# Tuning an antibody Fv against a LuxR-type helix-turn-helix domain

A glycine in a loop between two helices is the most distinctive residue of this site: with no side chain, it lets antibody residues lie directly against its backbone. It belongs to the target, an HTH luxR-type domain-containing protein from Micromonosporaceae.

Target sequence: MYFSTSDFERSVLQLMAAGHTDAAIARRHNVGKRTLERQVASLMARVGAPSRLALGAIAAQHKWIDLDRLLKDGQQEGV

Starting Fv: VH: QVQLVQSGAEVKKPGSSVKVSCKASGGTFSSYFISWVRQAPGQGLEWMGRIILYFGITNYAQKFQGRVTITADKSTSTAYMELSSLRSEDTAVYYCARAGYDIKGNNYNGAMDVWGQGTAVTVSS VL: DIQMTQSPSSLSASVGDRVTITCRASQSVSKWLSWYQQKPGKAPKLLIYAGDELESGVPSRFSGSGSGTDFTLTITSLQPEDFATYYCQQSFTAPFTFGQGTKVEIK

The predicted pose of the binder on its target:
């Protein structure tokens, strides 16, 4: 599991799934937006995801995203 | 136990094409990432491209873009690499390798863990 | 493209020696670096993946370290079967380029 994705990548995935922009995610990790874009592109290439939607589906299937946390956050925001 | 078995050696003339096959046994072929790597005599390894089976997506090294075509036939568990407009500098051993697979998120690190035996291709007049 | 530069290009060593091979990437590849061993006439064999993870069935005398741009393969006690050529490969971004190789020869 952790030899397929890094802690950084799983953190980015969680924030993407929660609807944060790339700029906000980059700021939160103290990296430039270009660095974040390189990391997301690398992850998509390694996972074989042709789109961010496919990446999200794969991430959920493999539990790289904490779905309980995501669903709880969504209910708290009144989705 | 996963194995990759490649087609036999070929001798080709300049300007022709070669199509090398790579048959998988064991495991779940439709989940594989298959890469192609070549090695000219006395030289190092050169990544050519790959196919991601479950999306049918290919990526090629720029050097081979327009000359290489990587395909697969899931019904026969076979991947193919075709290189066209052959030149003498294309003389090499061509390898296929599994560069990942997706059964329960197990191997997305890009490592080539299973290799075919190699196919020697000689391009000469 | 990310260039991978190995050093040394070749080395001579005796059985029992500690051998260190380095691999430098022209840009960060995070931890997505693999090491392979190749003997003449044979396909490469995976040794190390994800920078430092030992492949199943590979002797524990092999180890990998590093992240970002600088990576090292170490053989702690060289055995007769370890005389081979070693390659690194990054899998961070396509094309997934190899180093030029390091030949380990008997002294």
């Amino acid at each position: 599991m952790y030899f397929s994705t890094s802690d950084f990548e799983r953190s980015v995935l969680q924030l993407m799934a929660a609807g944060h922009t790339d700029a906000a995610i980059a700021r939160r990790h103290n990296v430039g937006k270009r660095t974040l874009e390189r990391q997301v592109a690398s992850l998509m290439a390694r996972v074989g995801a042709p789109s961010r939607l496919a990446l999200g589906a794969i991430a959920a299937q493999h539990k790289w995203i904490d779905l309980d946390r995501l669903l709880k956050d969504g209910q708290q925001e009144g989705v | 136990q996963v194995q990759l078995v490649q087609s036999g050696a070929e001798v080709k003339k300049p300007g022709s094409s070669v199509k090398v096959s790579c048959k998988a046994s064991g495991g779940t072929f439709s989940s594989y990432f298959i890469s192609w790597v070549r090695q000219a005599p006395g030289q190092g390894l050169e990544w050519m491209g790959r196919i991601i089976l479950y999306f049918g997506i290919t990526n090629y090294a720029q050097k081979f873009q327009g000359r290489v075509t990587i395909t697969a036939d899931k019904s026969t568990s076979t991947a193919y690499m075709e290189l066209s407009s052959l030149r003498s500098e294309d003389t090499a051993v061509y390898y296929c390798a599994r560069a990942g697979y997706d059964i329960k998120g197990n191997n997305y690190n890009g490592a080539m863990d299973v290799w075919g035996q190699g196919t020697a291709v000689t391009v000469s007049s | 493209d990310i260039q991978m530069t190995q050093s040394p290009s070749s080395l001579s060593a005796s059985v029992g020696d500690r051998v260190t091979i380095t691999c430098r990437a022209s840009q960060s590849v995070s931890k997505w670096l693999s090491w392979y061993q190749q003997k003449p006439g044979k396909a490469p064999k995976l040794l190390i993946y994800a920078g430092d993870e030992l492949e199943s069935g590979v002797p524990s005398r092999f180890s990998g370290s590093g992240s970002g741009t600088d990576f090292t393969l170490t053989i702690t006690s060289l055995q007769p079967e370890d005389f081979a050529t070693y390659y690194c490969q990054q899998s961070f971004t396509a094309p997934f380029t190899f180093g030029q190789g390091t030949k380990v020869e008997i002294k």

Numbering runs sequentially along each chain, not by an antibody scheme. The heavy chain covers the target's Val47 to Pro50 stretch and reaches His62, while the light chain meets target Phe3 and the helix carrying Arg38, Ser42 and Arg46. All structures and outcomes here are computed, with each verdict resting on the score of a predicted interface and none on an experiment. The parent sequence is the best design at the time of each trial.

## Trial 1: heavy-chain Y54K and I57F, light-chain S28R

Heavy-chain Tyr54 has no steady contact, heavy-chain Ile57 rests on target Pro50, and light-chain Ser28 makes a backbone hydrogen bond with target Arg38. The variant is far inferior by the score and has no reliable pose. Placing an arginine near target Arg38 may cause repulsion, but the three effects cannot be separated.

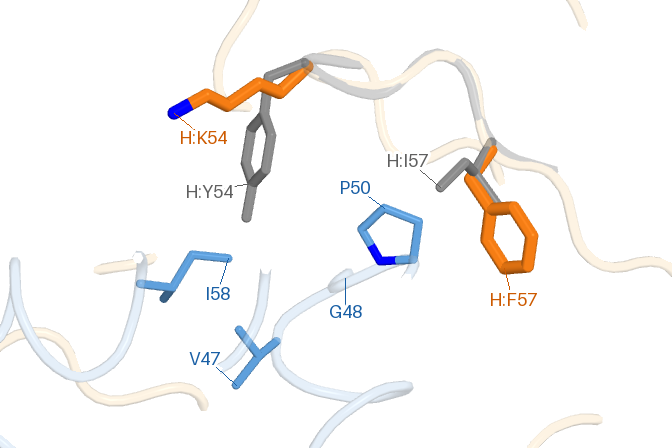
Heavy-chain I57F and Y54K are laid onto the parent pose near target Gly48 and Pro50, with old side chains gray, new ones orange and target residues blue. In every panel, a dashed line is a polar contact in that particular model; some don't hold up in repeat predictions, and the text doesn't count them.

## Trial 2: heavy-chain I52W and F55Y, light-chain Q27N

Heavy-chain Ile52 and Phe55 share target Gly48, with the ring also reaching Pro50 and Ile58. Light-chain Gln27 hydrogen-bonds to target Arg38. By the score, this combination is far inferior. No convincing complex emerges, perhaps because larger rings crowd the loop or the shorter amide loses its reach.

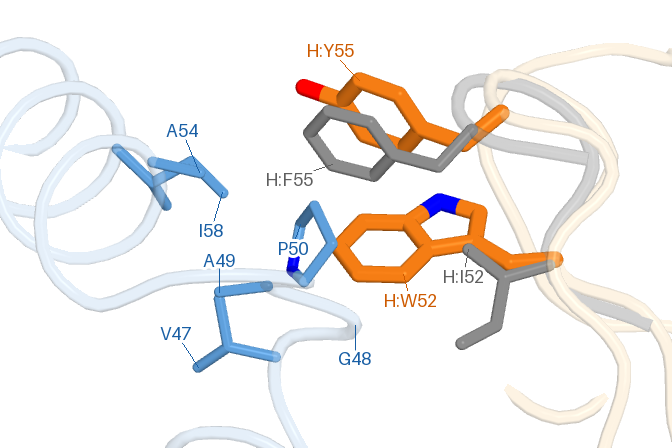
Heavy-chain F55Y and I52W are overlaid on the parent pose beside target Gly48, Pro50 and Ile58.

## Trial 3: light-chain Y49D

Light-chain Tyr49, a framework residue, lies against target Phe3. Aspartate proves far inferior by the score, leaving the pose uncertain. A small charged group is probably a poor neighbor for that hydrophobic ring.

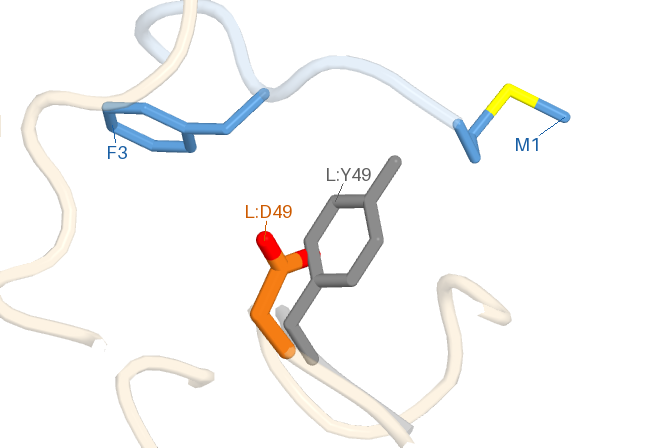
Light-chain Y49D is shown with target Met1 and Phe3.

## Trial 4: light-chain F92W

Light-chain Phe92 lies across target Arg38, Gln39 and Ser42, with a backbone hydrogen bond to the serine. The substitution is far inferior by the score. There is no dependable pose to inspect, but the indole may be too large for this helical surface.

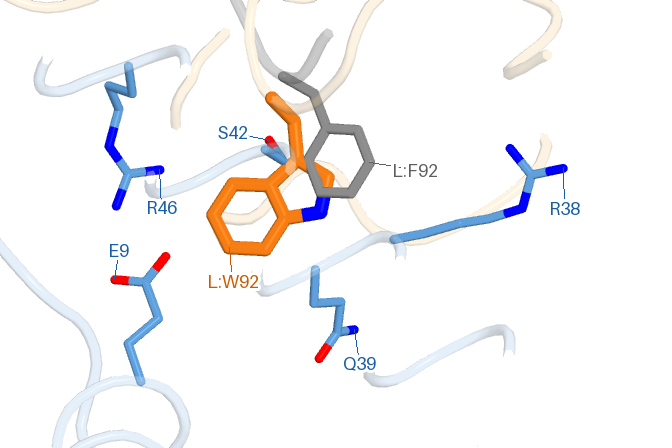
Light-chain F92W appears near target Arg38, Gln39 and Ser42.

## Trial 5: heavy-chain N106K, light-chain E53D and F92Y

Heavy-chain Asn106 makes a backbone hydrogen bond with target Ser4, light-chain Glu53 touches target Phe3, and light-chain Phe92 covers the helix. Together the changes are far inferior by the score, and the docking becomes unclear. Burying the tyrosine hydroxyl could be costly, though either other substitution may contribute.

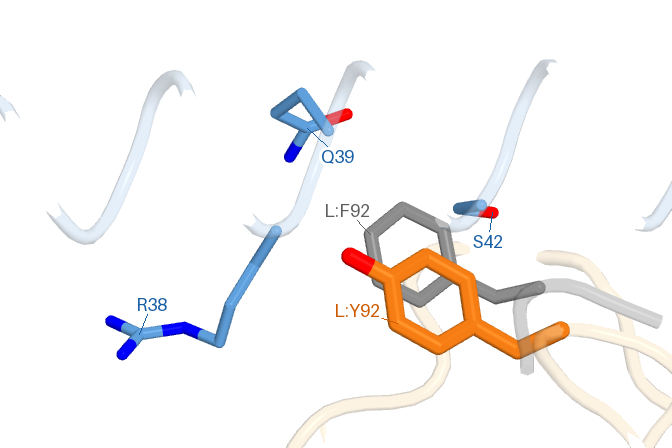
Light-chain F92Y is drawn with target Arg38, Gln39 and Ser42.

## Trial 6: light-chain A94L

Light-chain Ala94 has no consistent contact with the target. Leucine is superior by the score. It reaches target Ala45, probably burying nonpolar surface that a methyl group leaves open. A94L joins the parent sequence.

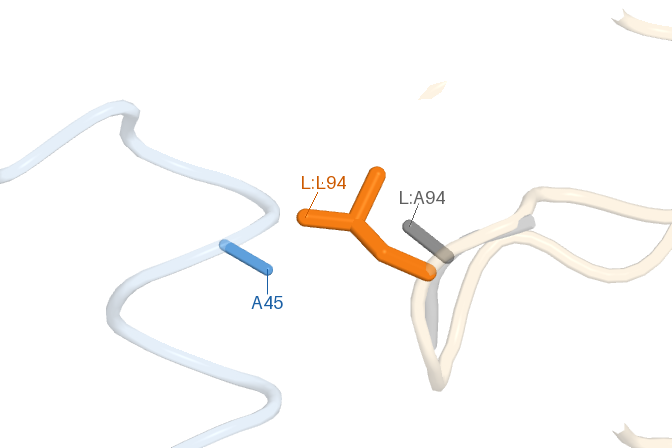
Light-chain A94L is shown beside target Ala45.

## Trial 7: heavy-chain F33I and N106G, light-chain T93L

Heavy-chain Phe33 sits on target Val47 and Gly48, heavy-chain Asn106 has its backbone bond to target Ser4, and light-chain Thr93 lacks a steady partner. The trio comes out superior by the score, so all three are carried forward.

Light-chain Leu93 now covers target Ala41 and Ser42. Heavy-chain Gly106 keeps the backbone bond, while heavy-chain Ile33 only grazes target Arg46 and Val47. Heavy-chain Phe55 also gains target Ala49 and Ala54. Added helix packing and a better-seated loop are both plausible causes, but no substitution is tested alone.

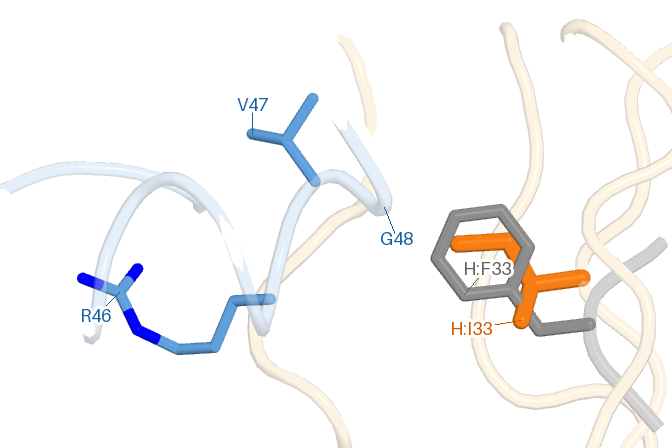
Heavy-chain F33I appears with target Arg46, Val47 and Gly48.

## Trial 8: light-chain A50R

Light-chain Ala50 just brushes target Phe3. By the score, arginine is inferior. It engages that ring no better, while light-chain Trp32 loses target Phe3 and Thr5, and heavy-chain Tyr108 loses its backbone bond to target Ser4. The long side chain seems to displace the target's N-terminal segment.

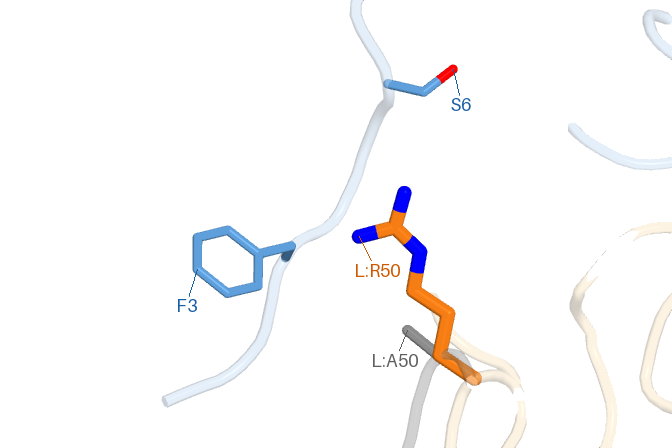
Light-chain A50R is drawn near target Phe3 and Ser6.

## Trial 9: light-chain F96Y

Light-chain Phe96 presses against target Ala45. Adding a hydroxyl gives a design that is inferior by the score. The tyrosine only skims target Ala45 and Arg46, suggesting that a polar tip fits this patch poorly.

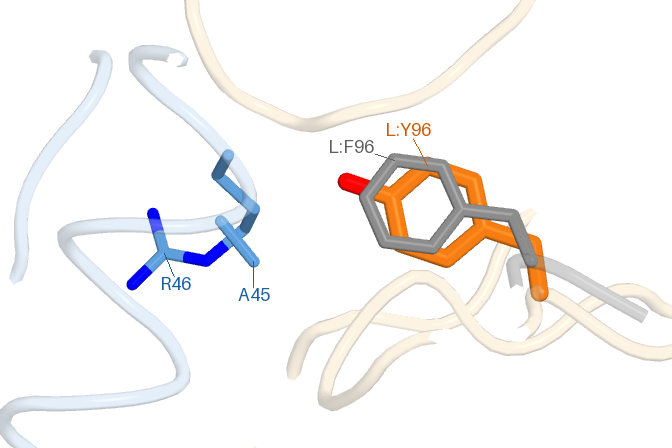
Light-chain F96Y is shown with target Ala45 and Arg46.

## Trial 10: heavy-chain I57E, Y101S and Y108F

Heavy-chain Ile57 touches target Pro50, and heavy-chain Tyr101 touches target Tyr2. Heavy-chain Tyr108 nestles among target Ser4, Val47, Ile58, His62 and Trp64. The result is far inferior by the score, without a trustworthy pose. The new charge, the lost ring or the missing hydroxyl could each be responsible.

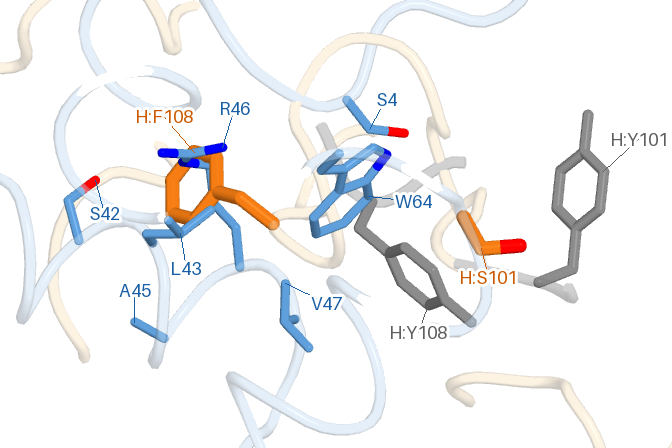
Heavy-chain Y108F and Y101S are placed on the parent pose near target Ser4, Val47 and Trp64.

## Trial 11: light-chain F92L

Light-chain Phe92 still spans target Arg38, Gln39 and Ser42. Leucine is far inferior by the score and yields no settled complex. Taken with the tryptophan result, this suggests that the site needs phenylalanine's size and flat shape as well as its hydrophobicity.

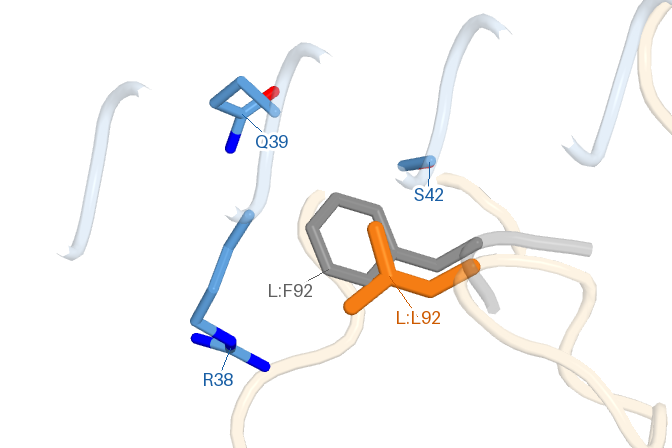
Light-chain F92L appears beside target Arg38, Gln39 and Ser42.

## Trial 12: light-chain Y49M

In the current parent sequence, light-chain Tyr49 hydrogen-bonds to the backbone of target Met1. Methionine is about level by the score, and tyrosine stays. The new residue makes no steady contact, so that bond looks dispensable. Aspartate's earlier penalty may therefore reflect its charge more than the missing ring, although the parent sequence has since changed.

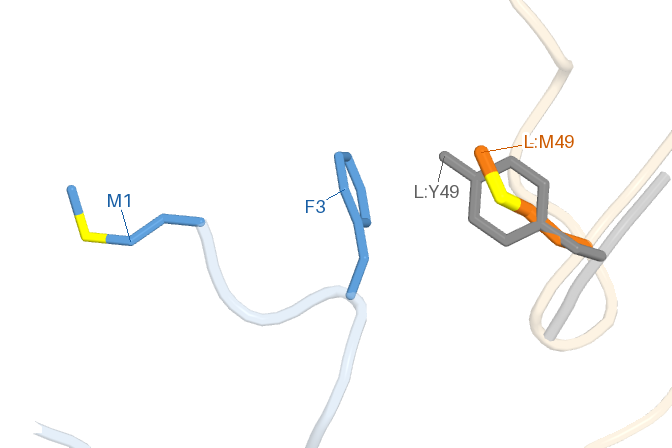
Light-chain Y49M is drawn with target Met1 and Phe3.

## Trial 13: heavy-chain I57T

Heavy-chain Ile57 leans on target Pro50. Threonine is superior by the score and enters the parent sequence. It gives up the proline for a glancing contact with target Gly48. Elsewhere, heavy-chain Asp102 gains a backbone hydrogen bond to target His62, while heavy-chain Gly106 loses its bond to target Ser4. The Fv may settle slightly differently, but the contacts do not clearly explain the gain.

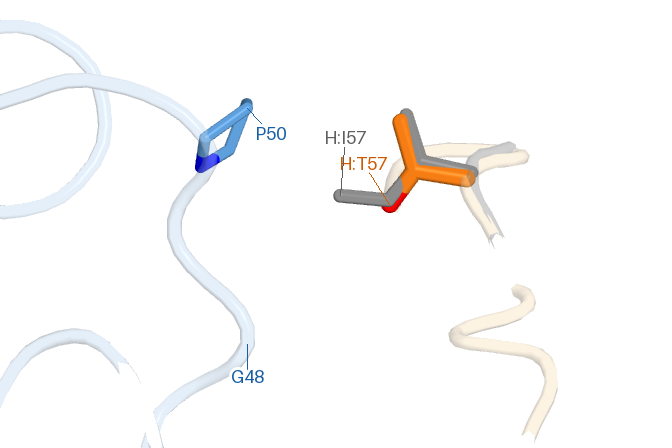
Heavy-chain I57T is shown near target Gly48 and Pro50.

## Trial 14: light-chain W32R

Light-chain Trp32 bridges target Phe3, Ser4, Thr5 and Arg46. By the score, the replacement is far inferior. The arginine forms a salt bridge with target Glu9, but of the old partners it keeps only Arg46, a like charge. Heavy-chain Asp102 loses backbone bonds to target Gln61 and His62, and heavy-chain Gly105 loses one to that histidine. One ion pair apparently cannot offset the lost packing and added repulsion.

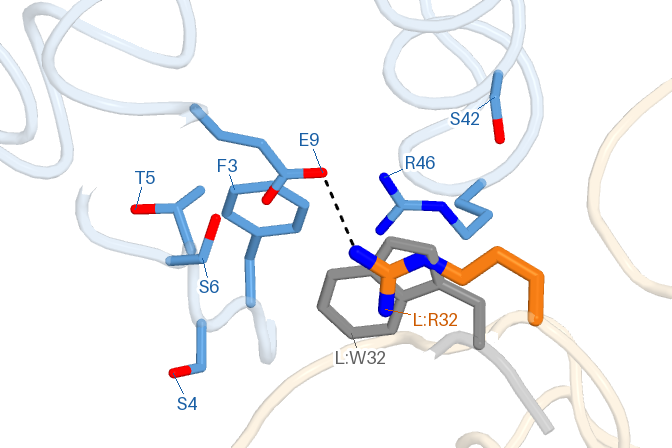
Light-chain W32R appears among target Phe3, Ser4, Thr5, Glu9 and Arg46.

## Trial 15: heavy-chain I52F, F55H and Y101F

Heavy-chain Ile52 meets target Gly48, heavy-chain Phe55 covers target Gly48, Ala49, Pro50, Ala54 and Ile58, and heavy-chain Tyr101 lightly touches target Tyr2. This set is far inferior by the score, with no reliable placement. A polar histidine on that nonpolar patch is a reasonable suspect, though its effect is not isolated.

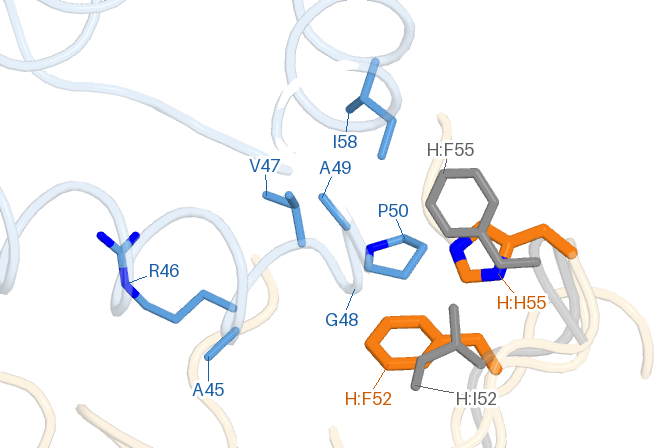
Heavy-chain F55H and I52F are superimposed on the parent pose by target Gly48, Ala49, Pro50 and Ile58.

## The resulting design

The best design carries heavy-chain F33I, I57T and N106G with light-chain T93L and A94L. It is far superior to the start by the score, and its interface is predicted with confidence.

Final Fv: VH: QVQLVQSGAEVKKPGSSVKVSCKASGGTFSSYIISWVRQAPGQGLEWMGRIILYFGTTNYAQKFQGRVTITADKSTSTAYMELSSLRSEDTAVYYCARAGYDIKGGNYNGAMDVWGQGTAVTVSS VL: DIQMTQSPSSLSASVGDRVTITCRASQSVSKWLSWYQQKPGKAPKLLIYAGDELESGVPSRFSGSGSGTDFTLTITSLQPEDFATYYCQQSFLLPFTFGQGTKVEIK

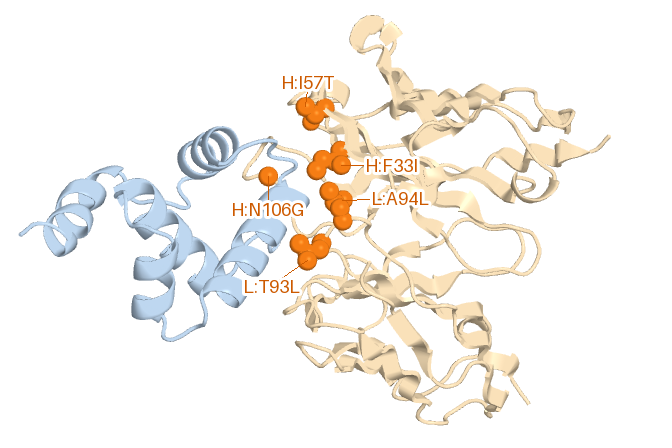
The final complex shows the target in pale blue, the Fv in pale orange and the substituted side chains as orange spheres.

## What this target wants

The predictions favor nonpolar coverage of the target helix from Arg38 to Ala45, using light-chain Phe92, Leu93, Leu94 and Phe96. They also favor the broad ring of light-chain Trp32 between the target's N-terminal segment and Arg46.

Heavy-chain Ile52 and Phe55 supply hydrophobic cover for the target's Gly48 loop, and heavy-chain Tyr108 sits by target His62 and Trp64. These three are worth keeping, though they are changed only in combinations. At heavy-chain position 57, threonine is preferred to isoleucine. Hydrogen bonds complete the modelled interface, notably from light-chain Gln27 and Ser28 to target Arg38, heavy-chain Arg50 to target Ala45, and heavy-chain Asp102 and Gly105 to target His62.

The predictions argue against resizing light-chain Phe92, adding a hydroxyl to light-chain Phe96, or introducing charge around target Phe3 through light-chain positions 32, 49 and 50.